# A minibinder for the EIIA domain of a staphylococcal glucose transporter

The target is the PTS EIIA type-1 domain of the PTS system glucose-specific EIICBA component from Staphylococcus aureus.

Target sequence: DQVFSEKMMGDGIAIKPSQGEVRAPFNGKIQMIFPTKHAIGLVSDSGLELLIHIGLDTVKLNGEGFTLHVEEGQEVKQGDLLINFDLDYIRNHAKSDITPIIVTQ

Starting binder sequence: DDSGLHLLFAFWRNRATGKVNIIIEALGDEDNPEDNFEGHVEAPEDSPLLKSFLKEFRKAKKKSKRAALKVAKKYAKKFAQ

Backbone model:
């Protein structure tokens, strides 16, 4: 089966990262990782769904600058490292390092 | 045939700006690099063009990922105008 990401109908914020890390904001499970490693979806133990999309137009980087530390279906605890990314690389090769964080229910 | 096509569609209201954002990204396999696509749109919540896009996109998505991608490419040009 092919990976098909869900559409996300919710509210969110966008942040400018100061460091090249994404850590779990809660205890939960990895729901989805896009093949290019720039987008990761999580679900908390209480059912809260979150999508973190690192940067804008970062799919075109084809995984360069991203390092996974988890896999789909993996249980995680708050603070666990999920993805390292090369912030300078993203700033120099993508449209923006602005990172949407989208909460869905 | 949708095999090998990965489609990401994210639609959300940005609470800080009050505007609606859409990200659409498609990744084909190495044999179909023409399927690669990326688009980001920010628009007022009441934008008529945004409403038309979402209606057509949702309808096309029910048919196939490739149909949805065609709609996204069509509207990317319209938003750029």
């Amino acid at each position: 089966d092919q990976v098909f990401s869900e559409k996300m109908m919710g509210d969110g914020i966008a942040i400018k990262p100061s460091q090249g890390e994404v850590r779990a904001p809660f205890n939960g499970k990895i729901q989805m990782i896009f093949p290019t490693k720039h987008a990761i979806g999580l679900v908390s133990d209480s059912g809260l769904e979150l999508l973190i999309h690192i940067g804008l137009d970062t799919v075109k980087l084809n995984g360069e600058g991203f390092t996974l530390h988890v896999e789909e279906g993996q249980e995680v605890k708050q603070g666990d490292l999920l993805i390292n990314f090369d912030l300078d690389y993203i700033r120099n090769h993508a449209k923006s390092d602005i990172t949407p964080i989208i909460v869905t229910q | 045939d949708d095999s090998g096509l990965h489609l990401l569609f994210a639609f959300w209201r940005n609470r800080a700006t009050g505007k609606v954002n859409i990200i659409i990204e498609a990744l084909g396999d190495e044999d179909n690099p023409e399927d690669n696509f990326e688009g980001h749109v920010e628009a007022p919540e009441d934008s008529p063009l945004l409403k038309s896009f979402l209606k057509e996109f949702r309808k096309a998505k029910k048919k196939s990922k490739r149909a949805a991608l065609k709609v996204a490419k069509k509207y990317a040009k319209k938003f750029a105008q």

All structures and outcomes described here are computed predictions, and none has been measured in an experiment.

## The binder's first two strands

Round 1 tries F11I/W12L/N14D in the first strand, and the result is predicted to bind more weakly than the starting design, which remains the current lead. Before the swaps, binder F11 rests on target M9, binder W12 lies against target G12, P100 and I102, and binder N14 only grazes target G12. The variant cannot be placed reliably on the target. Trading two aromatic rings for smaller side chains may cost packing, but the three swaps cannot be judged separately.

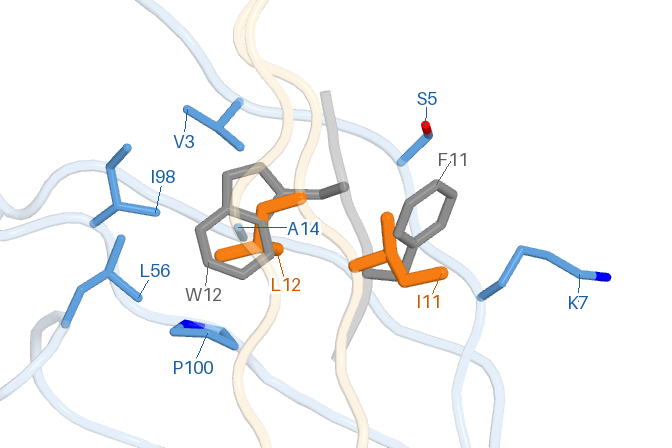
W12L and F11I near target K7, A14 and P100, with the old binder laid onto the new pose, old side chains in gray, new ones in orange and target residues in blue. In every panel, a dashed line is a polar contact in that particular model; the text follows the consensus of the predictions, so the two can differ.

Round 2, H6D, leaves predicted binding about the same. Like the histidine, the aspartate sits against target F34 and P35, and it adds packing and a hydrogen bond with target Q2. A few contacts appear elsewhere, while binder F11 loses target M9. A new hydrogen bond need not be a net gain, since polar groups give up water to form it.

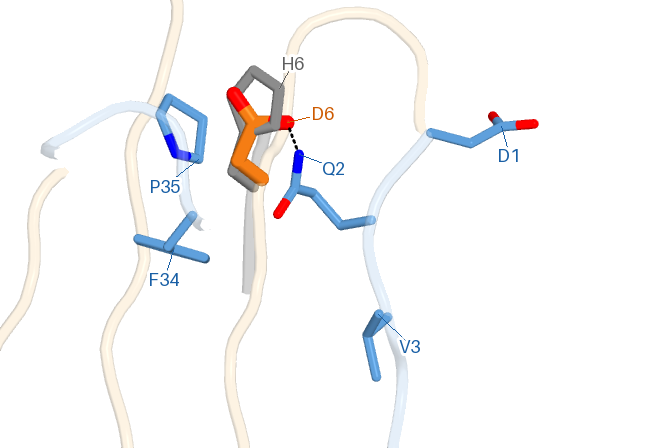
H6D with target Q2, F34 and P35.

In round 3, W12F is predicted to bind about as tightly as the current lead and is not kept. The smaller ring retains target P100 and I102 but loses target G12, and binder R13 loses its salt bridge to target D11. Phenylalanine seems sufficient for this nonpolar patch.

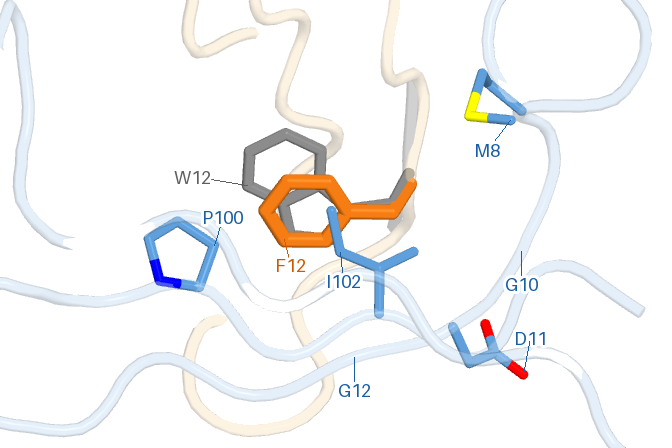
W12F with target G12, P100 and I102.

Round 4 brings A10M, with no appreciable change in predicted binding. The alanine scarcely reaches target L51 and I102, whereas methionine packs against both, plus target H53 and P100. However, the binder shifts: its W12 leaves target G12, and its R13 loses a backbone hydrogen bond to target G10 and the salt bridge to target D11. The gains and losses plausibly cancel.

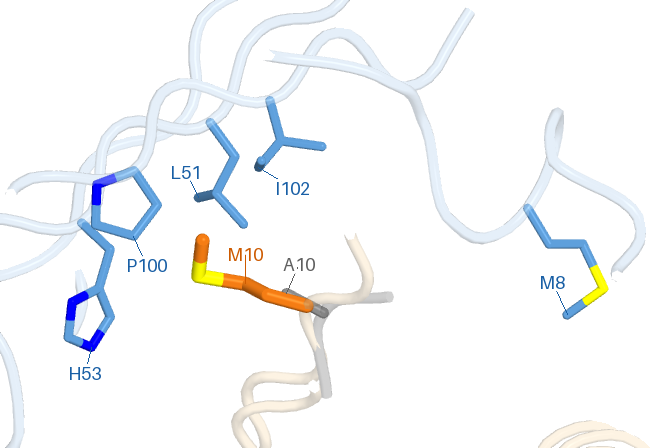
A10M with target L51, H53, P100 and I102.

With F9I, the round 5 design is predicted to bind more weakly. Binder F9 lies against target K7, and the variant has no dependable pose for comparison. Isoleucine is also hydrophobic, so the ring's flat shape or longer reach may be what matters.

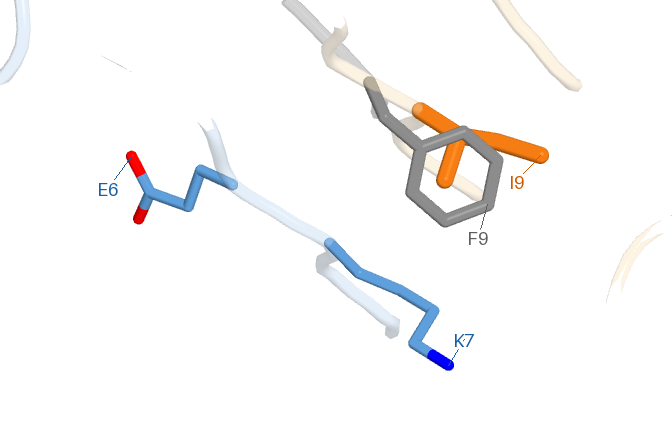
F9I with target E6 and K7.

Round 6 combines F9D/F11L/E25V, and predicted binding weakens. In the current lead, the two phenylalanines touch target K7 and M9. Binder E25, on the second strand, hydrogen-bonds to target H38 and H53 and packs against target V59. Valine's side chain cannot make those bonds, but with three swaps and an uncertain new pose, the cause stays open.

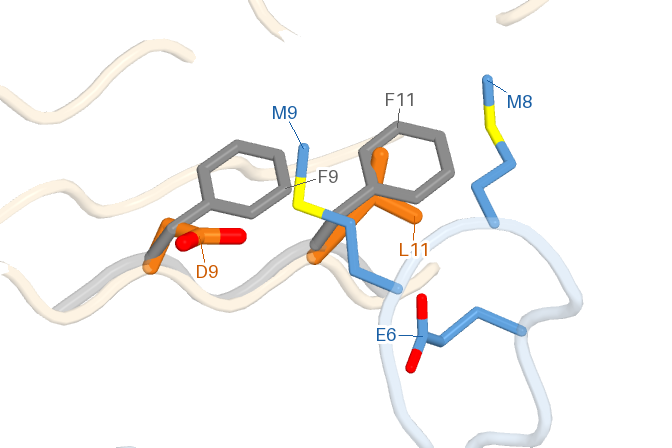
F11L and F9D near target E6, M8 and M9, with the old binder laid onto the new pose.

F11Y alone, in round 7, is also predicted to bind more weakly. It adds just a hydroxyl to the ring that meets target M9, yet the modelled complex becomes uncertain. The polar group may be awkward there, though no new contacts are available to confirm this.

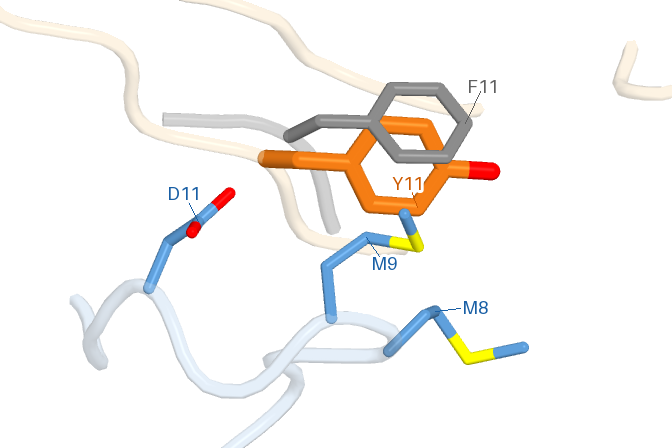
F11Y near target M8, M9 and D11, with the old binder laid onto the new pose.

Round 8 tests H6M/W12F/R13L and gives weaker predicted binding, with no trustworthy pose. Beforehand, binder H6 touches target F34 and P35, while binder R13 makes backbone hydrogen bonds with target G10 and G12 and pairs its charge with target D11. Because W12F is tolerated alone, suspicion falls on the other swaps or on the combination.

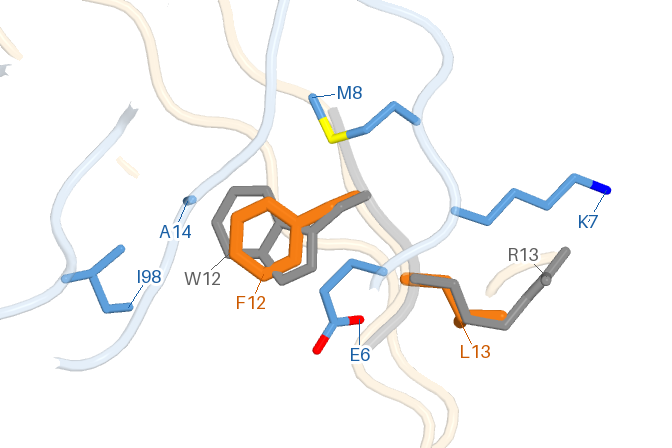
W12F and R13L near target K7, M8 and A14, with the old binder laid onto the new pose.

In round 9, H6I is predicted to bind more weakly. Whether isoleucine keeps the histidine's hold on target F34 and P35 is unclear, as the placement is unreliable. Aspartate is tolerated here, so the position may prefer a polar side chain or dislike branching close to the backbone.

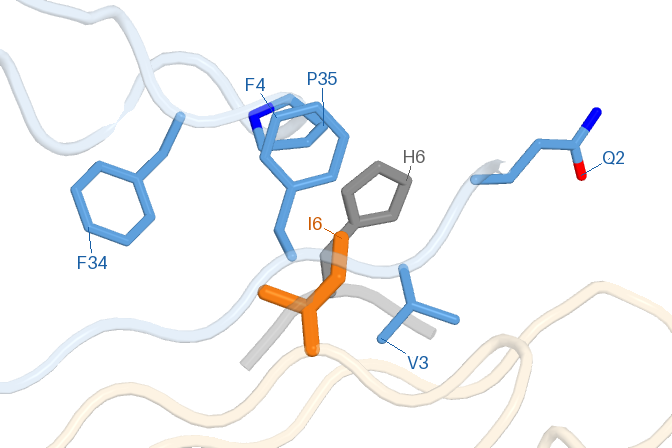
H6I with target Q2, F34 and P35.

## The binder's second helix and third strand

Round 10 makes K65I in the second helix, and the design is expected to bind more weakly. The lysine only brushes target Q2 and V3, and the variant has no well-defined pose, so contacts do not explain the result. The starting design is still the current lead.

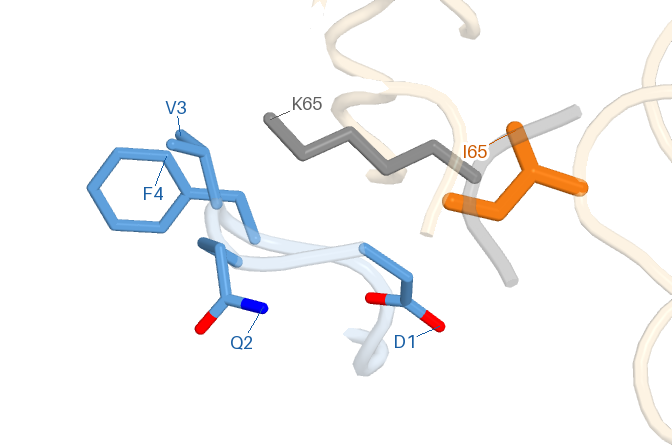
K65I with target D1, Q2, V3 and F4.

Round 11, E38S in the third strand, is predicted to bind more tightly and becomes the current lead. The glutamate packs against target D57, V59 and K60, which puts its negative charge close to that of D57. Serine keeps the K60 contact and hydrogen-bonds to D57. The likely benefit is that a short, neutral side chain turns a repulsion into a favorable polar contact.

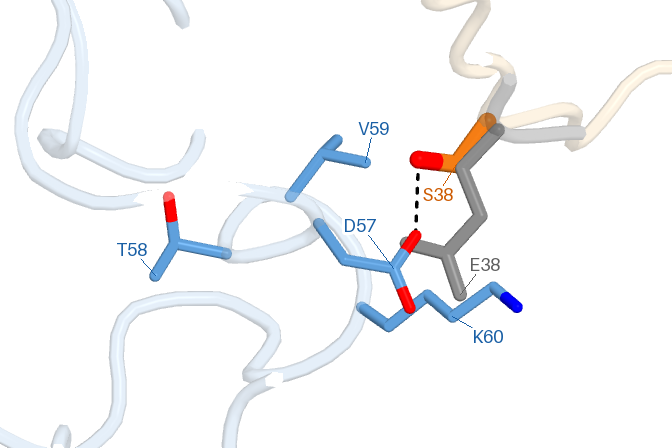
E38S with target D57, V59 and K60.

## The first strand and the surrounding scaffold

Round 12 adds F11P, and the design is predicted to bind far more tightly, making E38S/F11P the current lead. Proline keeps the contact with target M9, and the position gains a backbone hydrogen bond with target G10. Proline has no amide hydrogen, so its carbonyl must be the acceptor. Next door, binder W12 gains target G10 and I13 while losing D11, and binder R15 settles against target G12. Proline often disrupts strands, but here its restricted backbone may hold this segment in a shape that suits the target, which tyrosine would not enforce.

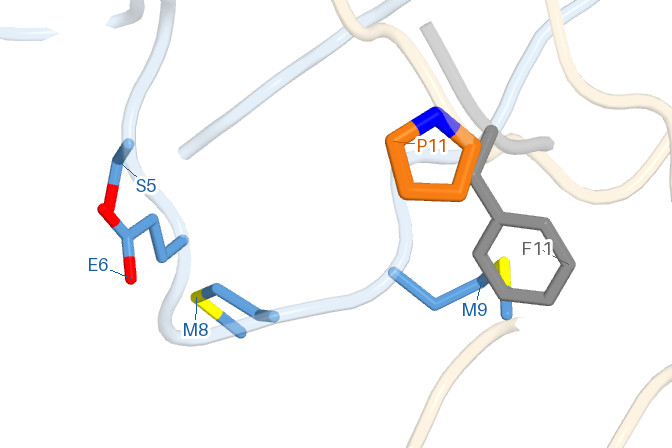
F11P with target S5, E6, M8 and M9.

In round 13, S3K/A26G/F53L is predicted to bind more tightly, and all three swaps join the current lead. They sit in a loop, the second strand and the first helix, respectively, and none touches the target consistently before or after. Elsewhere, binder S38 gains packing against target D57, and binder K61 loses a salt bridge to target E6. The effect may be indirect, and no single swap can be credited.

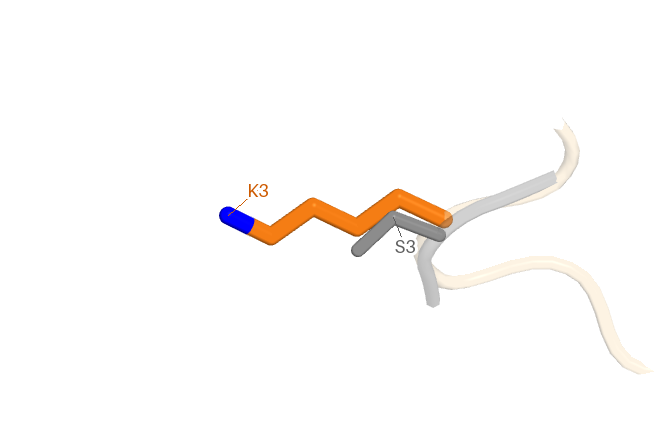
S3K, with no target residue close enough to be drawn.

Round 14 tries H6Y/L7H/N14Y, which is predicted to bind far more weakly, so the current lead stands. Binder position 6 trades target F34 for Q2 while keeping P35. Position 7 goes from grazing target Q2 and F34 to resting on V3, and position 14 firms up its contact with target I13. Other contacts form too, including a backbone hydrogen bond between binder L5 and target D1. However, binder R13 and R15 both lose their backbone hydrogen bonds to target G12, and binder L27 leaves target F34. These losses probably outweigh the additions.

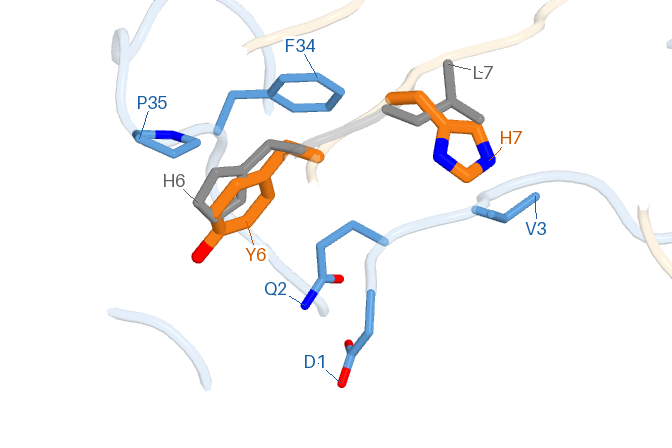
H6Y and L7H with target Q2, V3, F34 and P35.

## The whole interface

The best design comes from round 13. It carries S3K/F11P/A26G/E38S/F53L and is predicted to bind far more tightly than the start, with a confidently modelled interface.

Final binder sequence: DDKGLHLLFAPWRNRATGKVNIIIEGLGDEDNPEDNFSGHVEAPEDSPLLKSLLKEFRKAKKKSKRAALKVAKKYAKKFAQ

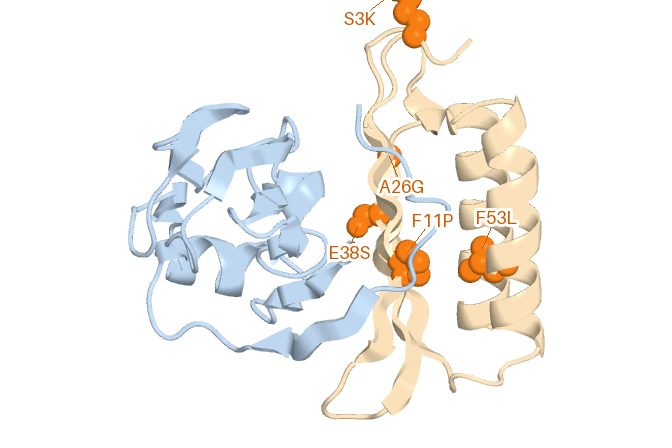
The final complex, with the target in pale blue, the binder in pale orange and side chains that differ from the start as orange spheres.

The predictions favor a binder whose P11, R13 and R15 form backbone hydrogen bonds with the target strand at G10 and G12. Nonpolar packing surrounds that pairing: an aromatic residue at binder position 12 covers target P100 and I102, binder F9 and F57 meet target F4, and binder L8 and L27 meet target F34. Among polar positions, the favored design keeps E25 against target H38 and H53, has a small, neutral hydrogen-bonding residue at 38 beside target D57, and pairs K65 with target D1.

The predictions argue against a negative charge at binder position 38, isoleucine at 6, 9 or 65, and tyrosine at 11. They also suggest avoiding extra side-chain packing that comes at the expense of the backbone hydrogen bonds to target G12.